Mutations in a nanobody against a Pectobacterium RHS repeat protein

The target is an RHS repeat domain-containing protein from Pectobacterium, possibly a single domain of it.

Target sequence: NRWQWWLDADGRVIRERDMAGTETHYGYDEDGHGITVRNGEGETRHFLYDGRGLLIKETAPDDTLHYRYDAAGRLTEV

Starting nanobody, numbered sequentially like the target: DVQLQASGGGSVQAGGSLRLSCVASQNILRFPILGWYRQVPGSQRERVALIIGRSIEYAGSVEGRFTISRDNAKNSIYLQMNNLKPEDSAVYYCRAMGRLQYWGQGTQVTVSS

Structure prediction before any mutation:
């Protein structure tokens, strides 16, 4: 196998296959605030970002995390 | 607009250890995916270790010997490499990925038998 990337029309990675044949799939929501990552074992994680581009929520089937920041963008709570 | 500065490479005897560091110019919480890759001349880059949010994955060849970690306060990711082998010799690159991907310039690791 070889390292392979697949891109959408905007140049963003949507699929990636490593040297071992393991694939990772990436999704991007239309409003620009969400990214989805599915790993090689089929586990999917969703990442939600605020208007500053900072991560505010990470969601998996059995795990949810919330991230909070001060006005300067420093992480204050996980 | 995102810069990654990788460091910590060097020459070491087989069985030794090295710790790689990668400092980002922006908050690394902007990137759901952070990782270390390596490349031997004449080959494609290969994944070594990957952080996907709270999840961590390793290439089988390094599992049990390498540990990826992060320090959000320092905007840094690390690769602790123990029990190094000659086949670990490569240029190591850090990567941060969200809507776009960013790569560090690489740091050379050379392991002598």
């Amino acid at each position: 196998n070889r390292w392979q990337w697949w891109l959408d029309a905007d140049g963003r990675v949507i699929r990636e296959r490593d040297m071992a044949g393991t694939e990772t799939h990436y999704g991007y929501d239309e409003d620009g605030h969400g990214i989805t990552v599915r790993n090689g074992e089929g586990e999917t994680r969703h990442f939600l970002y605020d208007g500053r581009g900072l991560l505010i929520k990470e969601t998996a089937p059995d795990d949810t995390l919330h991230y909070r920041y001060d006005a300067a963008g420093r992480l204050t709570e996980v | 607009d995102v810069q990654l500065q990788a460091s910590g490479g060097g020459s070491v005897q087989a069985g030794g250890s090295l710790r790689l560091s990668c400092v980002a110019s922006q908050n690394i919480l902007r990137f759901p995916i952070l990782g270390w890759y390596r490349q031997v001349p004449g080959s494609q880059r290969e994944r070594v270790a990957l952080i996907i949010g709270r999840s961590i994955e390793y290439a089988g060849s390094v599992e049990g010997r390498f540990t990826i970690s992060r320090d959000n306060a320092k905007n840094s990711i690390y690769l602790q490499m123990n029990n190094l082998k000659p086949e670990d010799s490569a240029v190591y690159y850090c990567r941060a990925m969200g809507r776009l991907q960013y790569w560090g310039q690489g740091t050379q690791v050379t392991v002598s038998s």

All structures and binding effects described here are computed predictions, not measurements.

1. The first mutant combines S55E in CDR2 with R95K in CDR3. S55 rests against target R45, and R95 forms a salt bridge with target E16. The pair is predicted to impair binding. K95 preserves the bridge, while E55 gains one to target R45 but also lies near target E43. Repulsion between these glutamates may contribute, although neither mutation is tested alone.

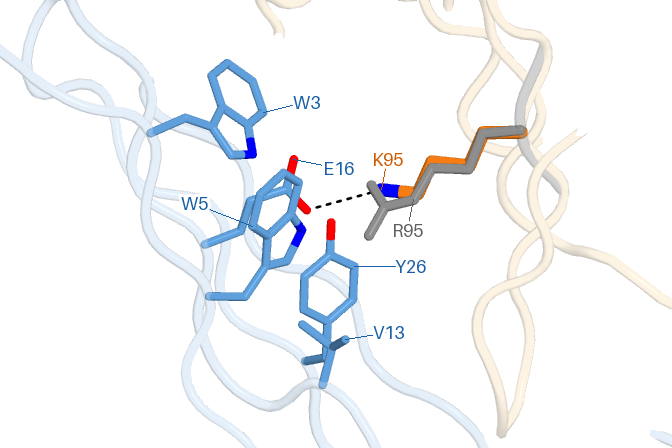
R95K beside target W3, W5, V13, E16 and Y26, with the old side chain gray, the new one orange and target residues blue. Only one of the repeated predictions is pictured each time, with dashes for its possible hydrogen bonds; the discussion ignores those that don't recur across predictions.

2. S55F replaces the same serine, on target R45, with an aromatic residue. The mutant scores below the running best, still the starting design. F55 also lies against that arginine but finds no new partner, and nanobody L29 loses target Y67. A large hydrophobic ring may be ill suited to this charged patch.

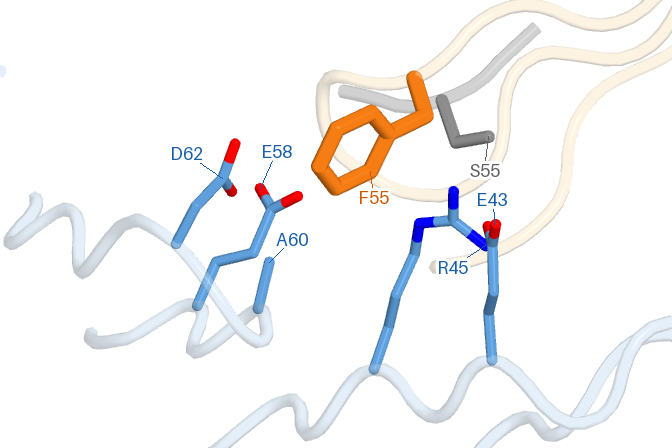
S55F with target E43, R45 and E58.

3. L29F in CDR1 is paired with R54I in CDR2. L29 contacts target L55, Y67, Y69 and L75, while R54 lies against target E58 and L65 and forms a salt bridge with D63. Together the mutations are predicted to impair binding. F29 keeps its neighbours and adds a backbone hydrogen bond with target L55, but I54 cannot pair with D63. The lost bridge is a plausible cause, though the two effects cannot be separated.

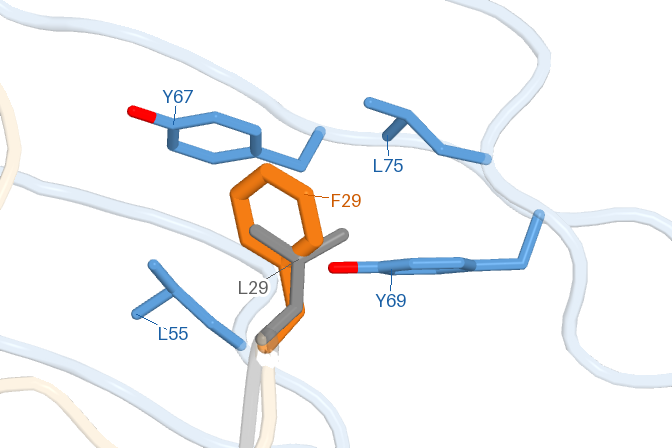
L29F among target L55, Y67, Y69 and L75.

4. R30N shortens a CDR1 arginine that leans on target L54 and hydrogen-bonds to the backbone of target R52. This mutant scores below the running best. N30 only grazes target Y49, G53 and L54, and the hydrogen bond disappears. Asparagine is probably too short to reach across to this loop.

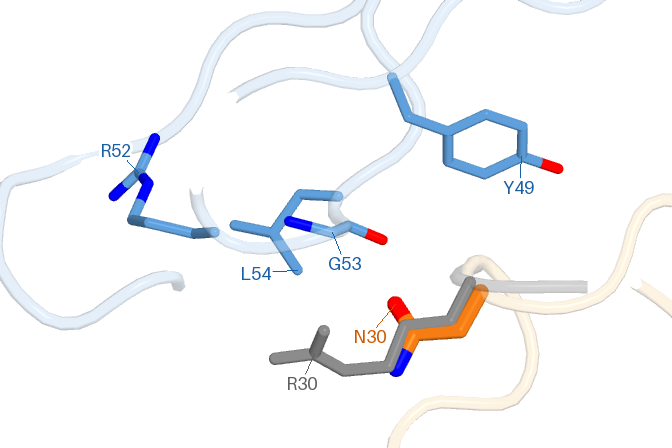
R30N near target Y49, R52, G53 and L54.

5. R99Y alters a CDR3 arginine that touches target R12, Y28 and G32, hydrogen-bonding to the backbone of G32. Predicted binding is essentially unchanged, and the starting design remains the running best. Y99 contacts target Y28 and I35 and bonds to the G34 backbone instead. The positive charge beside target R12 is gone, but the exchange of contacts appears to bring no net benefit.

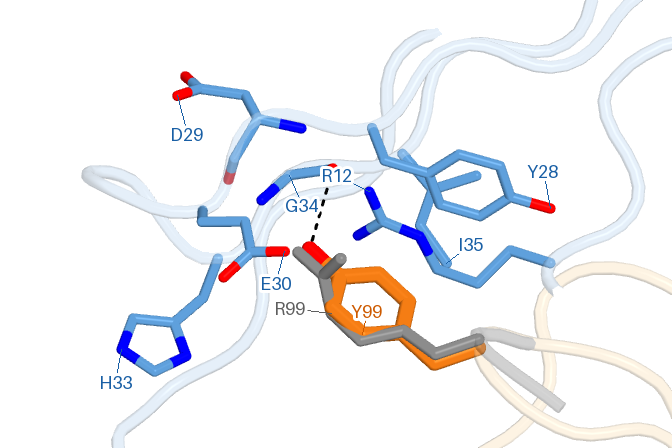
R99Y with target R12, Y28, G34 and I35.

6. I52L moves the branch point of a CDR2 side chain that sits on target V37 and F47, both in strands. The mutation is predicted to impair binding. L52 retains V37 but loses F47, suggesting that hydrophobicity is insufficient here unless the shape covers both residues.

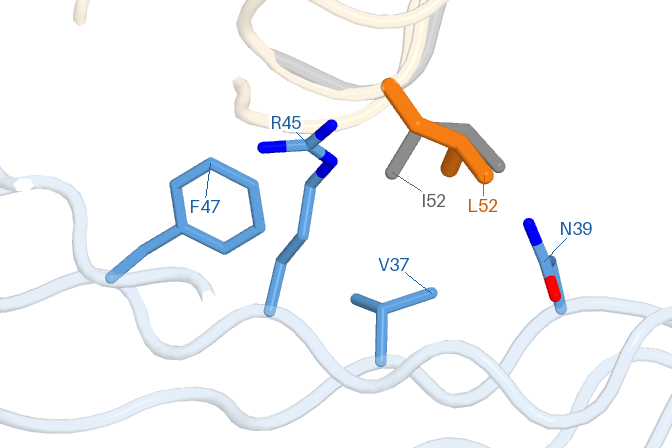
I52L beside target V37 and F47.

7. M97P places proline in CDR3, where methionine contacts target V13 and Y26. The mutant scores above the starting design and becomes the running best. P97 stays against Y26, and its backbone now hydrogen-bonds with target Y28 and the backbone of V13. Nanobody I33 also gains target G34 and F47, although a few contacts elsewhere lapse. Proline restricts backbone motion and may hold the loop in a shape that presents these bonds.

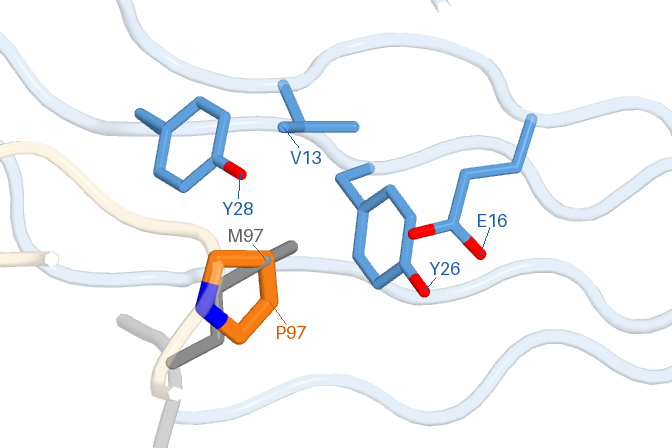
M97P with target V13, E16, Y26 and Y28.

8. P32G removes a CDR1 proline that, in the new running best, nestles against target F47, Y49 and L55. Predicted binding is greatly impaired. G32 makes only slight contact with these residues, and neighbouring nanobody I33 loses F47. Glycine probably leaves the hydrophobic patch uncovered and loosens the loop as well.

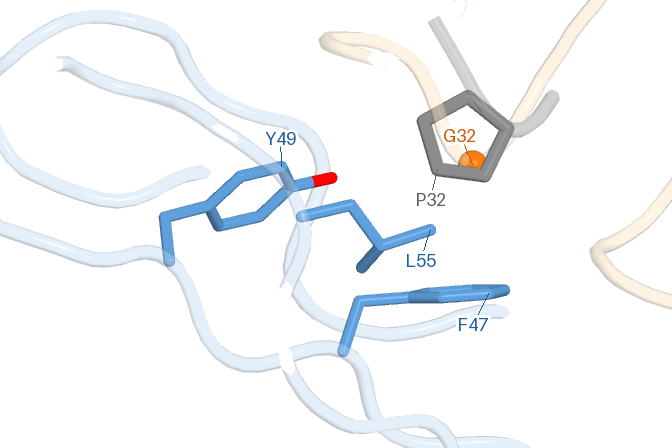
P32G facing target F47, Y49 and L55.

9. S55T and R99D are introduced together. S55 rests on target R45, and R99 now touches only the similarly charged target R12. The double mutant is predicted to improve binding, and both mutations join M97P in the running best. T55 keeps the arginine contact, whereas D99 has no stable partner. Backbone hydrogen bonds appear from nanobody L29 to target L55 and from nanobody G98 to target Y28. Relief of repulsion may help, but R99Y removed that charge without gain in the starting design, and neither mutation can be credited alone.

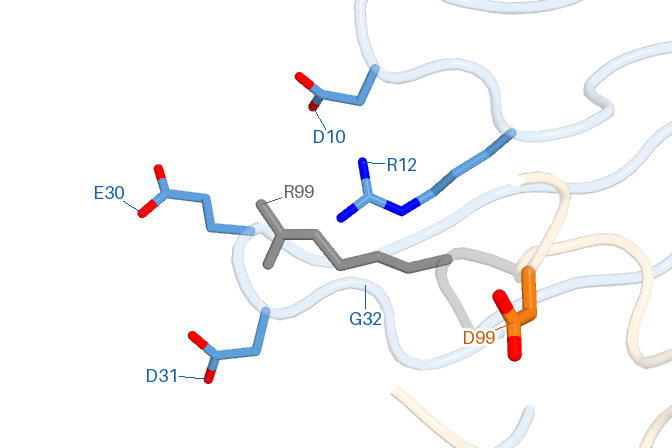
R99D near target D10, R12, E30 and D31.

10. L100R adds a positive charge in CDR3, where leucine lies lightly against target G11. The mutant scores level with the running best and is not retained. R100 reaches target D10 and R12, and nearby CDR3 residues gain hydrogen bonds. However, it places like charges together at R12, and nanobody N27 and L29 lose contacts. These effects may cancel.

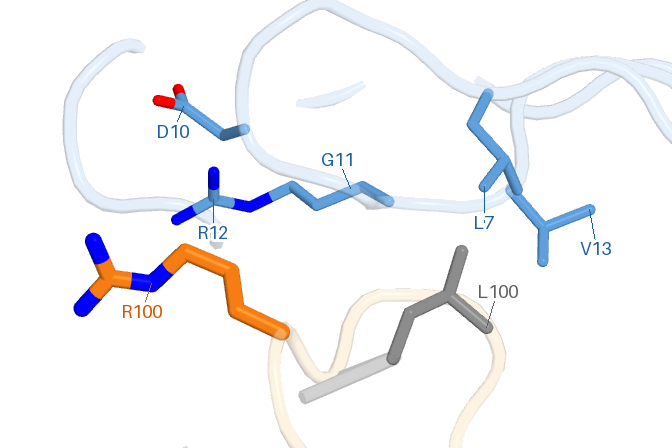
L100R beside target D10, G11 and R12.

11. N27S shortens a CDR1 residue that touches target L54 and hydrogen-bonds to the backbone of target G73. Predicted binding hardly changes, and N27 is kept. S27 makes no lasting contact with the target, so the asparagine's interactions probably contribute little.

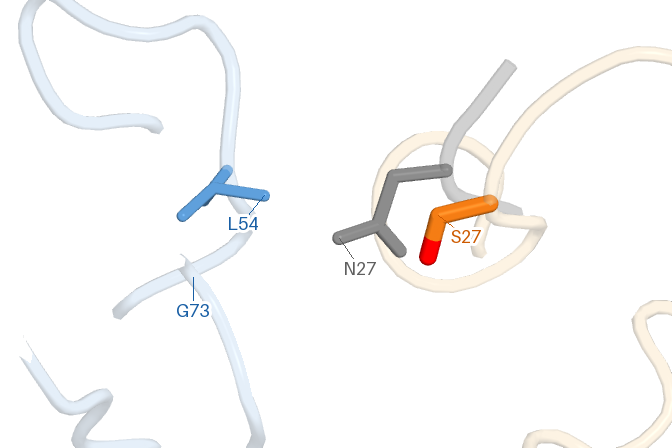
N27S near target L54 and G73.

12. L29Y changes the CDR1 leucine that now contacts target Y69 and L75 and shares a backbone hydrogen bond with target L55. The mutation is predicted to improve binding and enters the running best. Y29 has the same partners as leucine, so the contacts do not explain the gain. A side chain with a polar group may suit this position better than a purely hydrophobic one.

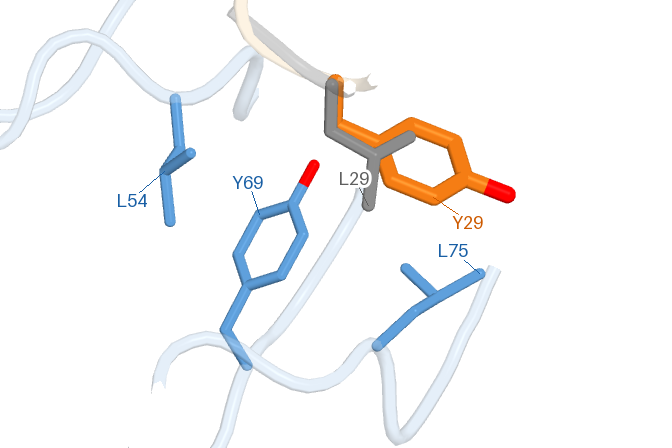
L29Y with target L54, Y69 and L75.

13. G53D adds an acidic side chain in CDR2, where glycine just brushes target F47 and E58. The mutant scores far below the running best. No reliable bound arrangement is predicted, so its contacts are unknown. Crowding, repulsion from E58 or loss of a backbone shape that favors glycine could each be responsible.

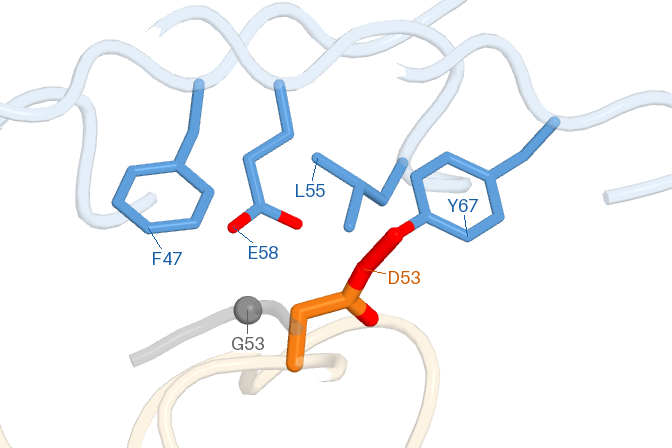
G53D with target F47, L55, E58 and Y67.

14. I52Y enlarges the CDR2 isoleucine, which now contacts target V37, R45 and F47. This mutant scores about the same as the running best, and I52 stays. Y52 preserves all of those partners. Alongside I52L, this suggests that continued contact with F47 matters more than the exact side chain.

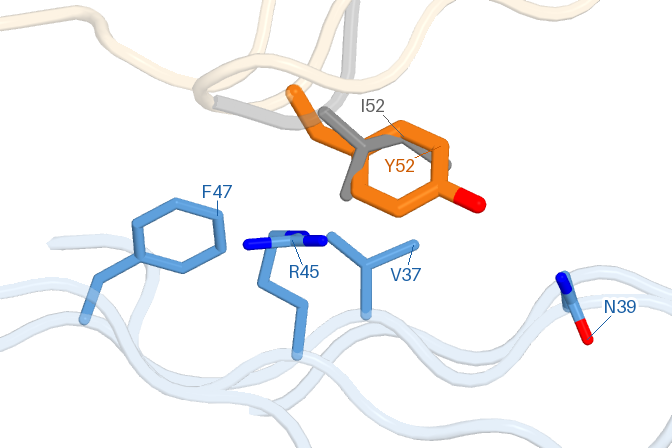
I52Y against target V37, R45 and F47.

15. Y29N substitutes a small polar residue for the CDR1 tyrosine lying on target Y69 and L75. Binding is predicted to be largely unaffected, and Y29 is retained. N29 loses L75 but keeps Y69 and the backbone bond with target L55. The aromatic ring thus appears dispensable, consistent with an uncharged polar residue being sufficient here.

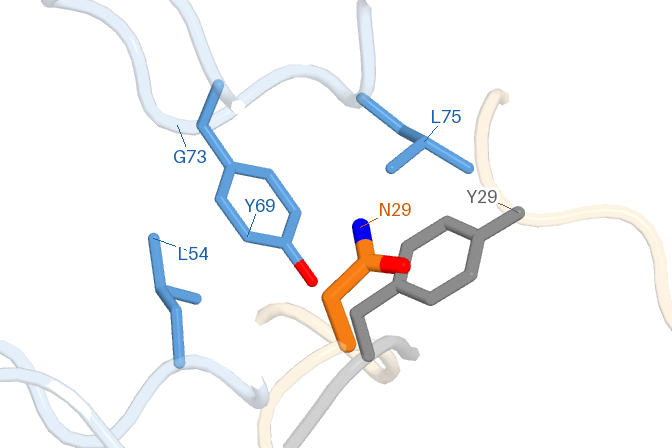
Y29N near target Y69 and L75.

16. L50E puts a negative charge in CDR2, where leucine rests on target Y26. The mutation is predicted to impair binding severely. E50 hydrogen-bonds to Y26 but sits close to target E16, while nanobody I52 loses target R45 and nanobody E57 loses its bond to target N39. The new hydrogen bond probably cannot offset the repulsion and lost hydrophobic packing.

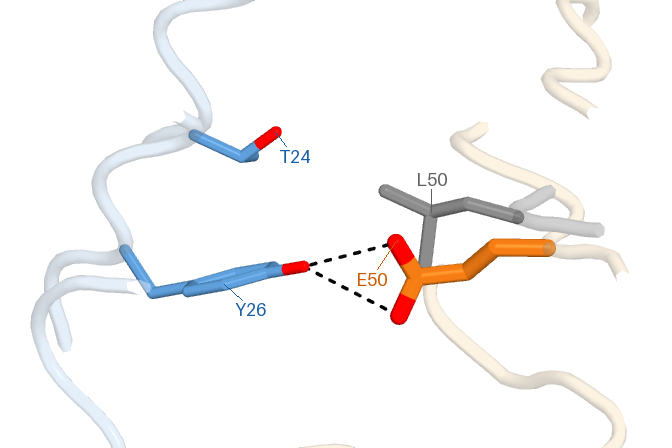
L50E beside target T24 and Y26.

The best design overall is mutant 12, carrying L29Y, S55T, M97P and R99D. It scores far above the starting design, and its interface is predicted with confidence.

Final sequence: DVQLQASGGGSVQAGGSLRLSCVASQNIYRFPILGWYRQVPGSQRERVALIIGRTIEYAGSVEGRFTISRDNAKNSIYLQMNNLKPEDSAVYYCRAPGDLQYWGQGTQVTVSS

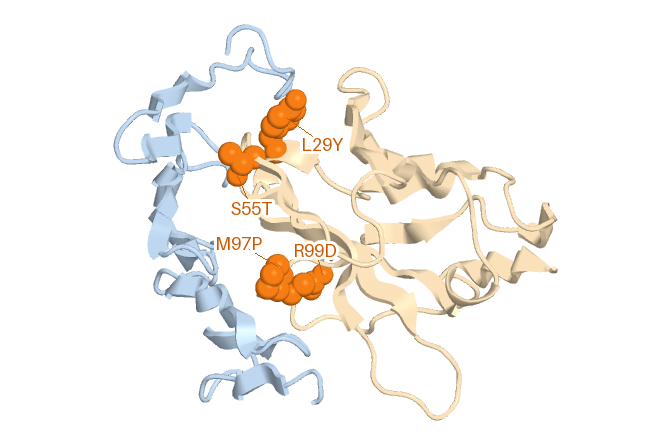
The final complex, with the target pale blue, the nanobody pale orange and side chains that differ from the start as orange spheres.

Against this target, the predictions favor close hydrophobic cover of the strand surface around Y26, V37, F47 and Y49. In the nanobody, P32, I33 and L50 supply it, together with isoleucine or tyrosine at 52. Proline at 97 is favored, with the CDR3 backbone bonding to target V13 and Y28. Position 29 does well with tyrosine or asparagine, and position 30 with an arginine long enough to reach the backbone of target R52. Nanobody R47 and R54 pair with target E16 and D63, respectively, though neither is tested alone. Threonine at 55 and aspartate at 99 are supported only as a pair, while nanobody positions 27 and 100 tolerate the replacements tried.

The predictions argue most strongly against glycine at nanobody position 32 and acidic residues at 50 and 53, which lie near target glutamates. They also disfavor asparagine at 30, leucine at 52 and phenylalanine at 55.